The target was a LIM zinc-binding domain-containing protein from Rhabditomorpha.

Target sequence: MPPAEKCALCVKNVYRAEQFQCFGLLYHVNCFRCAECKQALRVEKANRSKTGELYCKVHFKLLEERQKRKMEEEENNNNCTIPAQIIIEP

Starting antibody Fv, numbered sequentially along each chain: VH: QVQLQESGPGLVKPSETLSLTCTVSGGSLFYNFWSWIRQPPGKGLEWIGYIQVGTEPEYNPSLKSRVTISVDTAKNQFSLNLNSVTAADTAVYYCARMSYDSDDDDDDDDDPAVWGQGTPVTVSS VL: DIVMTQSPLSLPVTPGEPASMSCRSSQSLLDSLGSSELDWYLQKPGQSPQLLIYLNRLRNSGVSDRFSGSGSGTNFTLKISRVEAEDVGVYYCMQFTPDSITFGPGTKVDIK

Predicted starting complex, target first:
Amino acid sequence: MPPAEKCALCVKNVYRAEQFQCFGLLYHVNCFRCAECKQALRVEKANRSKTGELYCKVHFKLLEERQKRKMEEEENNNNCTIPAQIIIEP
Amino acid sequence: QVQLQESGPGLVKPSETLSLTCTVSGGSLFYNFWSWIRQPPGKGLEWIGYIQVGTEPEYNPSLKSRVTISVDTAKNQFSLNLNSVTAADTAVYYCARMSYDSDDDDDDDDDPAVWGQGTPVTVSS
Amino acid sequence: DIVMTQSPLSLPVTPGEPASMSCRSSQSLLDSLGSSELDWYLQKPGQSPQLLIYLNRLRNSGVSDRFSGSGSGTNFTLKISRVEAEDVGVYYCMQFTPDSITFGPGTKVDIK
């Protein structure tokens, strides 16, 4: 029996009839969802974070904005005490 | 452009089952959250439940014992069954597509919510 | 179960003036990305609800920049910078999570 390939998210076997291939990885159809809102994703619109989570377009944009804010805060803390506020949430 | 249209009887007798169907055109049911919402006369909106294809439905706990939502992908429809109705179930019933990521390609799109026109249902002898 | 409340329930307004209304949730709606999972809808008389604001701050396509959402966590505000006659209707806040959706009771906006 050939080795089964595994889903990149749940790490369980994925068989050809029930898979998406994206980002060079395999996914169950039902695992191919936004990590934040759990909406099912189209393969052409899915976004993958550096840590392997998938996101819809809107939540990926929010993740990127959060990551930019963290980088700016780390740079400011290293250099001076300037109030730098590029925070999207109140 | 995605469009949703509710259909079903406008009058249902007490203790019977209310059955409504939402027909979706211009998009696939596979993506998005497909919801039923109702609004009694002169009152606010009440979520009934939703479904994504391939998952279990989620229901409003106050209605969960009486409600079933299902999908027919061949007809591109999703449906509501509400059992054992009373006069308190008289309302306008809406179907809606809810998601932050629409099926439309580009974009700008932003079409996180698309609603049907609503269909009035009266529960009366 | 998340309970949503809104105040005021009735808001008389004068065209040209600002208006503001509040929404409160019984639990924090803050997500892991730093946004609040709260939407605002307007239902004009005789129409289906239409989405105005999602994720507390993003305007839906075609919505005037007179509308803005603010607040975080459990306390949210919708503002109209300058009311127009077409803004009449009932405004609902709505919580949207993967488990459930809950509407607030609505704020009815009418011309004074």
């Amino acid at each position: 029996m050939p080795p089964a390939e595994k889903c990149a998210l749940c790490v369980k076997n994925v068989y050809r009839a029930e898979q998406f291939q994206c980002f060079g990885l395999l996914y169950h159809v039902n695992c191919f969802r936004c990590a934040e809102c759990k909406q099912a994703l189209r393969v052409e619109k899915a976004n993958r974070s550096k840590t392997g989570e998938l996101y819809c377009k809107v939540h990926f944009k929010l993740l990127e904005e959060r990551q930019k804010r963290k980088m700016e805060e780390e740079e400011n803390n290293n250099n001076c005490t300037i109030p730098a506020q590029i925070i999207i949430e109140p | 452009q995605v469009q949703l249209q509710e259909s079903g009887p406008g009058l249902v007798k007490p203790s019977e089952t209310l059955s409504l169907t939402c027909t979706v055109s211009g998009g696939s049911l596979f993506y998005n959250f497909w919801s039923w919402i109702r609004q009694p006369p002169g009152k606010g909106l009440e979520w009934i439940g939703y479904i994504q294809v391939g998952t279990e439905p989620e229901y409003n706990p106050s209605l969960k014992s009486r409600v079933t939502i299902s999908v027919d992908t061949a007809k591109n429809q999703f449906s509501l069954n509400l059992n054992s109705v009373t006069a308190a179930d008289t309302a306008v019933y809406y179907c809606a597509r809810m998601s932050y990521d629409s099926d439309d390609d580009d974009d700008d799109d932003d079409d996180p919510a698309v609603w049907g026109q609503g269909t009035p249902v009266t529960v009366s002898s | 179960d998340i309970v949503m409340t809104q105040s005021p329930l009735s808001l008389p307004v004068t065209p040209g003036e600002p208006a503001s209304m509040s929404c409160r949730s019984s639990q924090s709606l803050l997500d892991s990305l730093g946004s609040s999972e709260l939407d605002w809808y307007l239902q004009k008389p005789g129409q289906s609800p239409q989405l105005l604001i999602y994720l507390n701050r993003l305007r839906n396509s075609g919505v005037s920049d007179r509308f803005s959402g603010s607040g975080s966590g459990t306390n949210f505000t919708l503002k109209i910078s300058r009311v127009e006659a077409e803004d009449v209707g009932v405004y609902y806040c709505m919580q949207f999570t993967p488990d459930s959706i809950t509407f607030g009771p609505g704020t009815k906006v009418d011309i004074k």

All structures here were modeled, and all binding outcomes were predicted from them, not measured.

## Candidate 1

We began with heavy-chain Y100H and light-chain S32H and P98W. The tyrosine lay against target Val58 and His59, the serine hydrogen-bonded to target Glu36 and Arg66, and the proline touched target Cys37 and Lys38. Our calculations indicated that the trio was roughly neutral toward complex formation, so the start remained the running best. The His59 and Lys38 packing disappeared, perhaps offset by new light-chain contacts with target Val58 and His59.

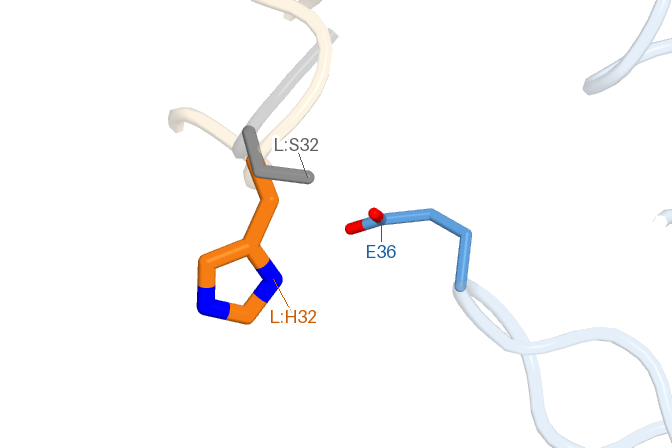
Light-chain S32H is shown near target Glu36, with the old side chain gray, the new orange and the target blue. Each close-up shows one of several predicted models, with close polar atoms joined by dashes; the text goes by what most predictions agree on, which may be fewer bonds.

## Candidate 2

Next came heavy-chain S102D with light-chain D31N and E37R. The serine's backbone bonded to target Lys45, while both light-chain acids sat near target Glu36. The model said this strengthened the interface, giving a new running best. Light-chain Asn31 now hydrogen-bonded to that glutamate and Arg37 formed a salt bridge with it, although the Lys45 bond vanished. Trading repulsion for attraction probably helped.

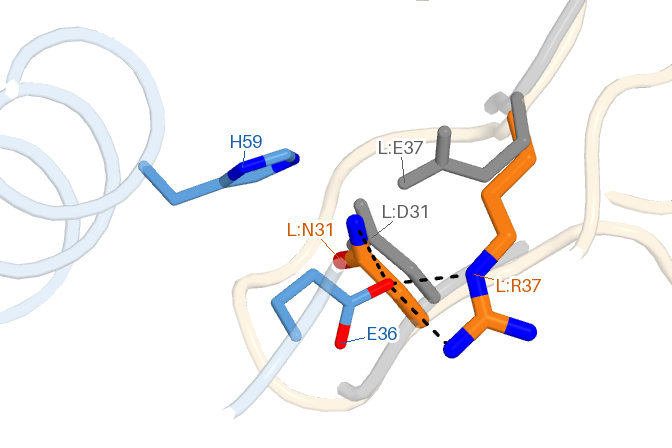
Light-chain D31N and E37R appear beside target Glu36 and His59.

## Candidate 3

Heavy-chain N32L and Q52Y accompanied light-chain S35K. Only the glutamine had been well engaged, bonding to target Arg33 and the backbone of Lys38 and Ala40. In prediction, this variant performed far worse than the running best. No reliable complex emerged, possibly because tyrosine could not reproduce those bonds.

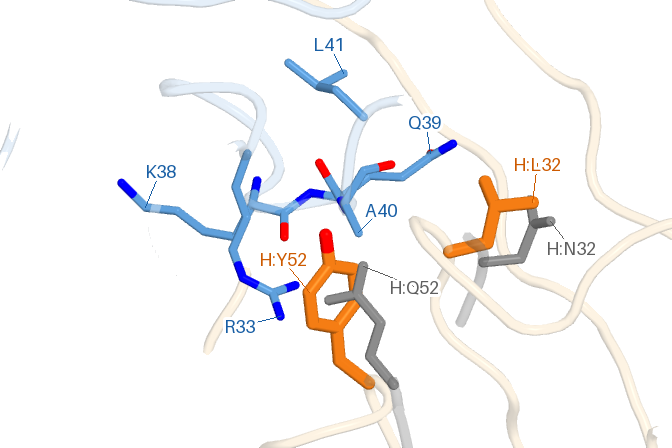
Heavy-chain Q52Y and N32L are overlaid on the earlier pose near target Arg33, Lys38 and Ala40.

## Candidate 4

Heavy-chain G54L, S99I and D102E replaced a serine bonded to target Gln39 and two residues making only glancing contact. The short version: likely worse binding. Leucine reached target Asn30, glutamate grazed target Lys57, and isoleucine met Gln39 without a hydrogen bond. Greasy bulk may have suited these polar neighbors poorly.

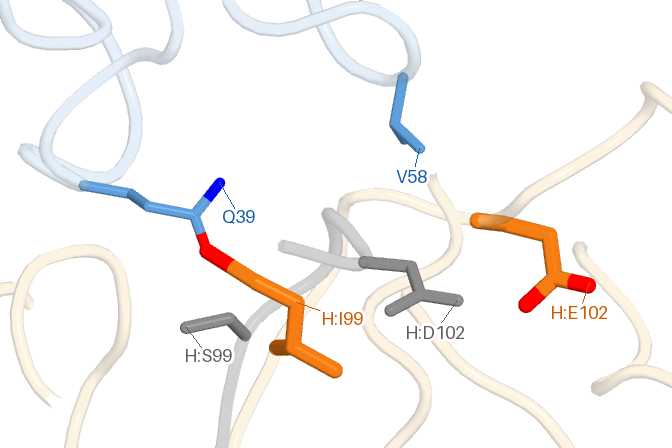
Heavy-chain D102E and S99I appear near target Gln39 and Val58, with the old binder overlaid on the new pose.

## Candidate 5

Heavy-chain Y31L and Y100E came with light-chain L55R. The first tyrosine covered target Ala40, Leu41 and Arg42, the second covered Val58 and His59, and the leucine was peripheral. Our model suggested that these substitutions severely hindered recognition. It found no convincing placement, plausibly because two broad aromatic surfaces were gone.

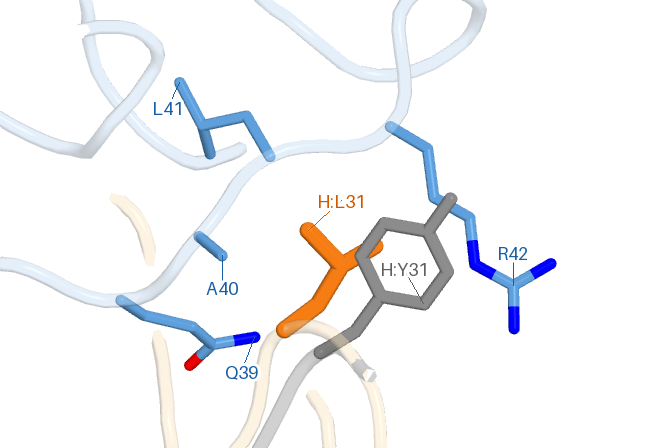
Heavy-chain Y31L is overlaid on the earlier pose beside target Gln39 through Arg42.

## Candidate 6

Heavy-chain S99G alone removed the hydroxyl bonded to target Gln39. Predicted binding showed a gain, and this became the running best. Glycine itself hardly touched the target, but heavy-chain Tyr100 gained contact with target Cys37 and a backbone bond to Gln39, while light-chain Leu55 met target His59. Removing the side chain apparently let its neighbors settle closer.

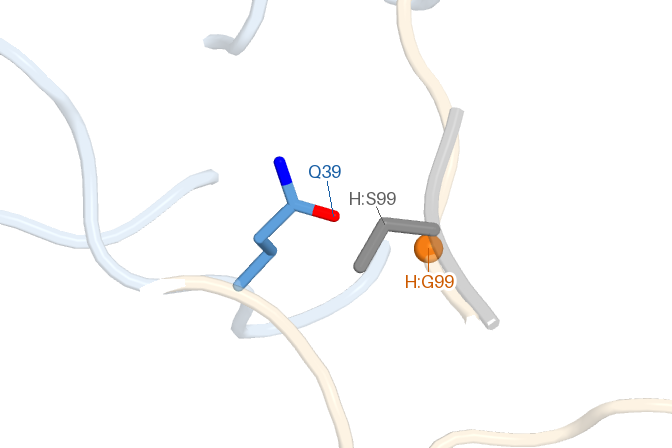
Heavy-chain S99G is shown beside target Gln39.

## Candidate 7

Heavy-chain D101E and D104N changed two loosely engaged aspartates, and light-chain N31Y replaced a hydrogen-bond partner of target Glu36. Our calculations indicated that this strongly disfavored complex formation. New bonds reached target Gln39 and Lys45, but the asparagine's bond went, as did packing against target Ala40 and His59. That mixed exchange did not readily explain so large a drop.

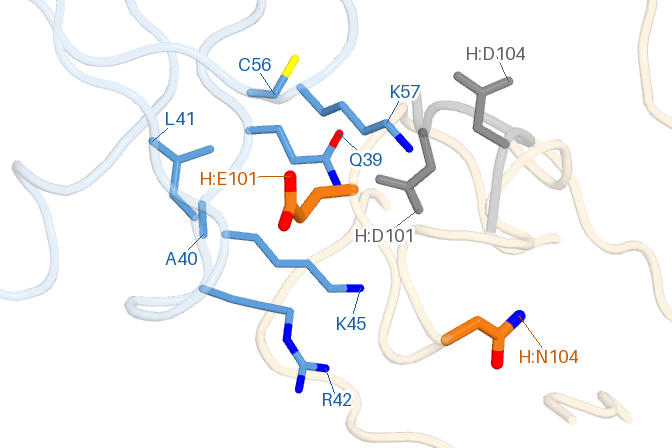
Heavy-chain D101E and D104N appear near target Gln39, Arg42 and Lys45, with the old binder overlaid on the new pose.

## Candidate 8

Light-chain R57F replaced an arginine that then had no consistent target partner. The model said the interface was about as strong as before, and arginine stayed. Phenylalanine rested on target Leu62, a hydrophobic contact that seemingly added little.

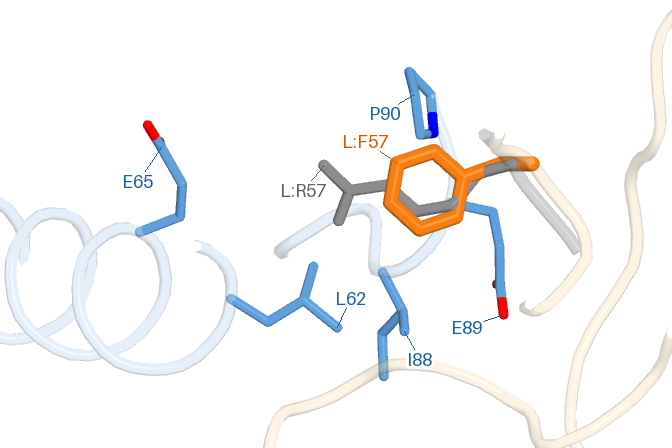
Light-chain R57F is shown near target Leu62 and Glu65.

## Candidate 9

Heavy-chain Y31K and D101G joined light-chain N31T. The tyrosine had covered target Ala40 through Arg42, the aspartate was marginal, and the asparagine bonded to target Glu36. Against the target, this variant was predicted to perform far worse than the running best. With no dependable structure, the lost ring was only one suspect.

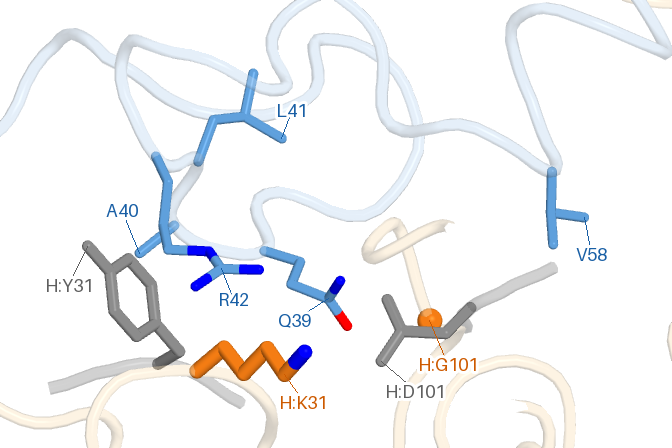
Heavy-chain Y31K and D101G appear with target Gln39 through Arg42 and Val58.

## Candidate 10

Heavy-chain Y31L returned, with light-chain R37Y and L55F. The old residues had respectively covered target Ala40 through Arg42, paired with Glu36 and touched His59. In short: likely much worse binding. The complex could not be modeled confidently. Every replacement of heavy-chain Tyr31 had now ended this way, suggesting its ring mattered, though it never changed alone.

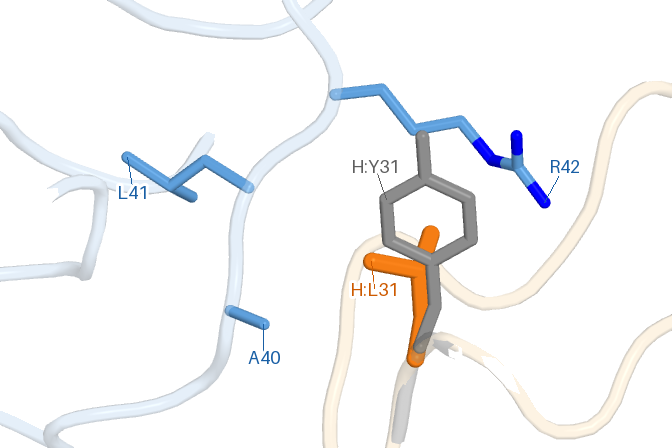
Heavy-chain Y31L is shown with target Ala40, Leu41 and Arg42.

## Candidate 11

Heavy-chain Q52K, G99Y and D101Q replaced the glutamine bonded to target Arg33, Lys38 and Ala40, plus two residues skimming target Gln39. Our model suggested that this greatly hindered recognition, and offered no trustworthy arrangement. Lysine may have repelled target Arg33, and tyrosine may have crowded the space glycine had opened.

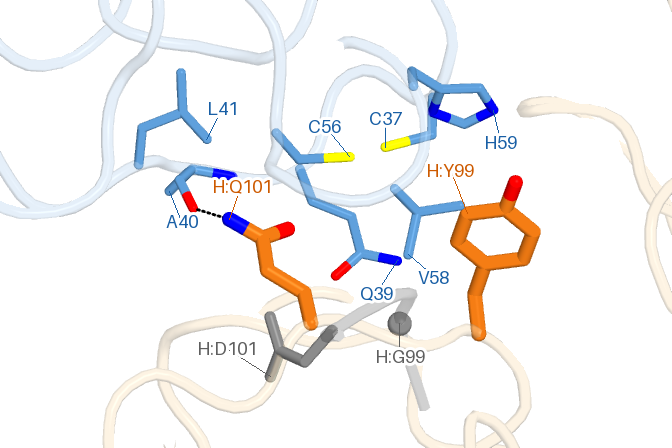
Heavy-chain D101Q and G99Y appear near target Cys37, Gln39 and Val58.

## Candidate 12

Heavy-chain Q52F replaced that same bonding glutamine, while heavy-chain T55A and light-chain L58N changed residues brushing target Arg33 and Val58, respectively. The computed binding result was a large loss relative to the running best. No credible complex formed in the model, perhaps because phenylalanine lacked the amide's hydrogen-bond donor and acceptor.

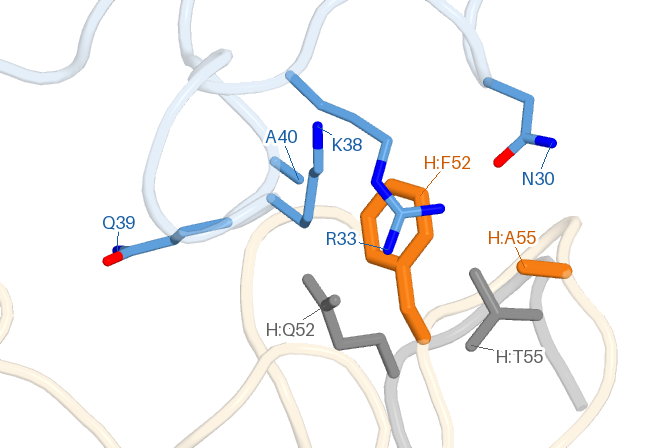
Heavy-chain Q52F and T55A are shown near target Arg33, Lys38 and Ala40.

## Candidate 13

Heavy-chain G54N changed a glycine that scarcely reached target Asn30 and Arg33. Our calculations indicated that it was neutral toward complex formation, and the running best stood. Asparagine merely grazed target Asn30, presumably too lightly to matter.

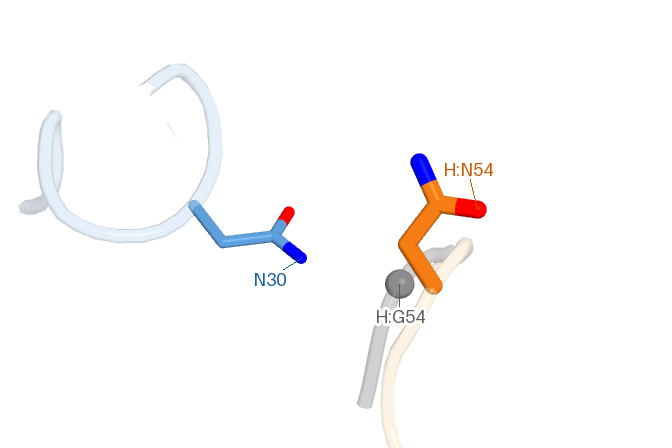
Heavy-chain G54N appears beside target Asn30.

## Candidate 14

Heavy-chain G54N reappeared with heavy-chain N32F and F33Y. The old phenylalanine leaned on target Gln39, while the glycine and asparagine barely engaged. The model said the combination strengthened the interface, making it the running best. Heavy-chain Tyr33 bonded to the backbone of target Cys37, the backbone of heavy-chain Asn54 bonded to target Asn30, and heavy-chain Phe32 stayed peripheral. The added bonds plausibly helped, but no single substitution could claim the gain.

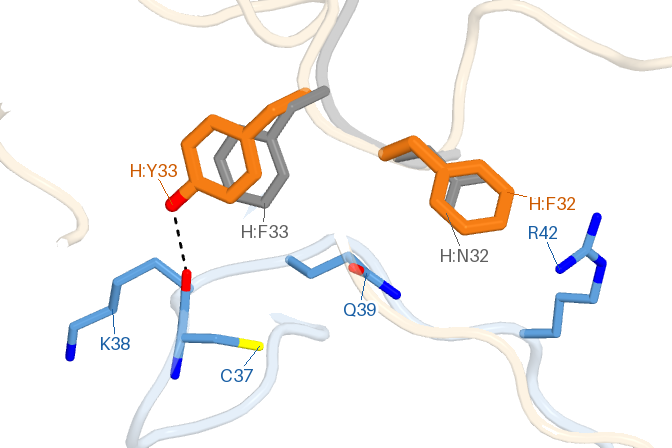
Heavy-chain F33Y and N32F are shown with target Cys37, Lys38, Gln39 and Arg42.

## Candidate 15

Light-chain N31D restored the original aspartate where asparagine had bonded to target Glu36. In prediction, it performed on par with the running best and was not kept. Like charges were neighbors again, but light-chain Ser32 gained a bond to that glutamate, possibly compensating. This hinted that candidate 2 owed more to its other substitutions.

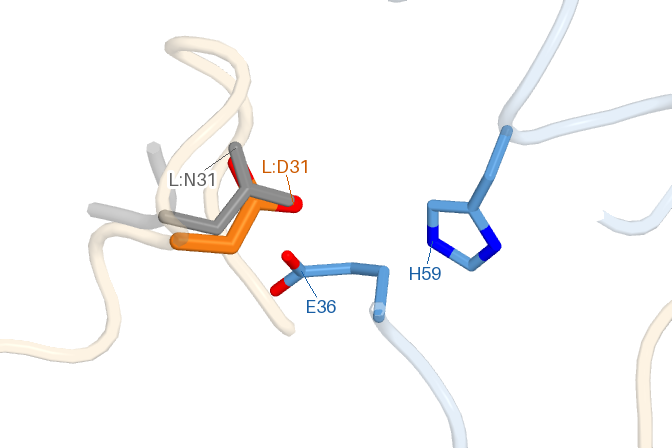
Light-chain N31D appears near target Glu36 and His59.

## Candidate 16

Light-chain N31D and R37Y replaced two partners of target Glu36, while heavy-chain F30D replaced a ring resting on target Val29 and Ala40. The short version: likely far worse binding. Tyrosine hydrogen-bonded to the glutamate, but the salt bridge, the phenylalanine's packing and heavy-chain backbone bonds to target Asn30 and Arg33 were gone. Since N31D alone was neutral, losing the positive charge or the ring probably mattered more.

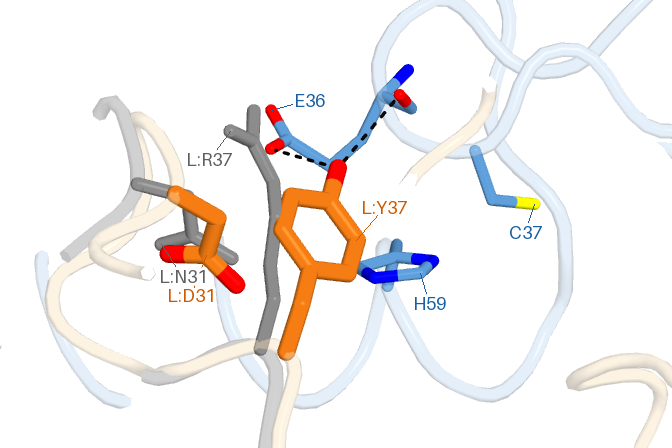
Light-chain N31D and R37Y are shown with target Glu36, Cys37 and His59.

## Candidate 17

Light-chain L33F, Y54P and P98L came together. Leucine had nestled among target Glu36, Tyr55, His59, Leu62 and Leu63, the framework tyrosine brushed target Val58, and proline touched target Cys37 and Lys38. Our model suggested that the set hindered recognition. Phenylalanine kept the same neighbors, but the Lys38 packing and a heavy-chain backbone bond to target Arg33 disappeared. Adding one proline and removing another may have disturbed the backbone.

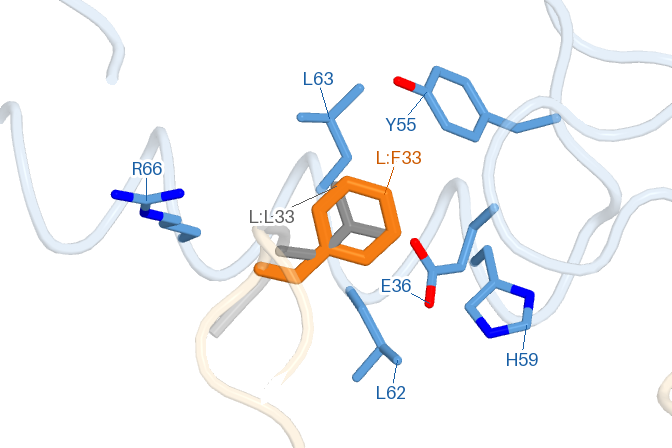
Light-chain L33F appears among target Glu36, Tyr55, His59, Leu62 and Leu63.

## What the predictions favored

Candidate 14 was the overall best, carrying heavy-chain N32F, F33Y, G54N, S99G and S102D with light-chain D31N and E37R. Its predicted binding was far better than the start's, with moderate confidence in the modeled interface.

Final sequence: VH: QVQLQESGPGLVKPSETLSLTCTVSGGSLFYFYWSWIRQPPGKGLEWIGYIQVNTEPEYNPSLKSRVTISVDTAKNQFSLNLNSVTAADTAVYYCARMGYDDDDDDDDDDDPAVWGQGTPVTVSS VL: DIVMTQSPLSLPVTPGEPASMSCRSSQSLLNSLGSSRLDWYLQKPGQSPQLLIYLNRLRNSGVSDRFSGSGSGTNFTLKISRVEAEDVGVYYCMQFTPDSITFGPGTKVDIK

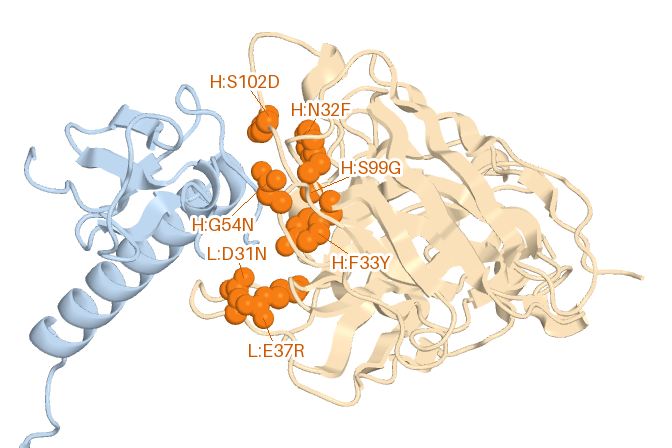
The final complex is shown with the target pale blue, the binder pale orange and the changed side chains as orange spheres.

On the heavy chain, the predictions favored aromatic rings at positions 30, 31 and 100, covering target Val29, Ala40 through Arg42, Val58 and His59. They favored heavy-chain Tyr33 and Gln52 for hydrogen bonding to the target's backbone, glycine at 99 for room, and loop acids facing target Lys45 and Lys57. On the light chain, they favored arginine at 37 opposite target Glu36, a small polar residue at 31, and leucine at 33 against the target's helix.

The changes to avoid appeared to be stripping those rings, replacing heavy-chain Gln52, crowding heavy-chain position 99, and leaving target Glu36 beside acids with no positive partner. Most of these lessons were inferred from grouped substitutions, and only heavy-chain S99G improved the prediction on its own.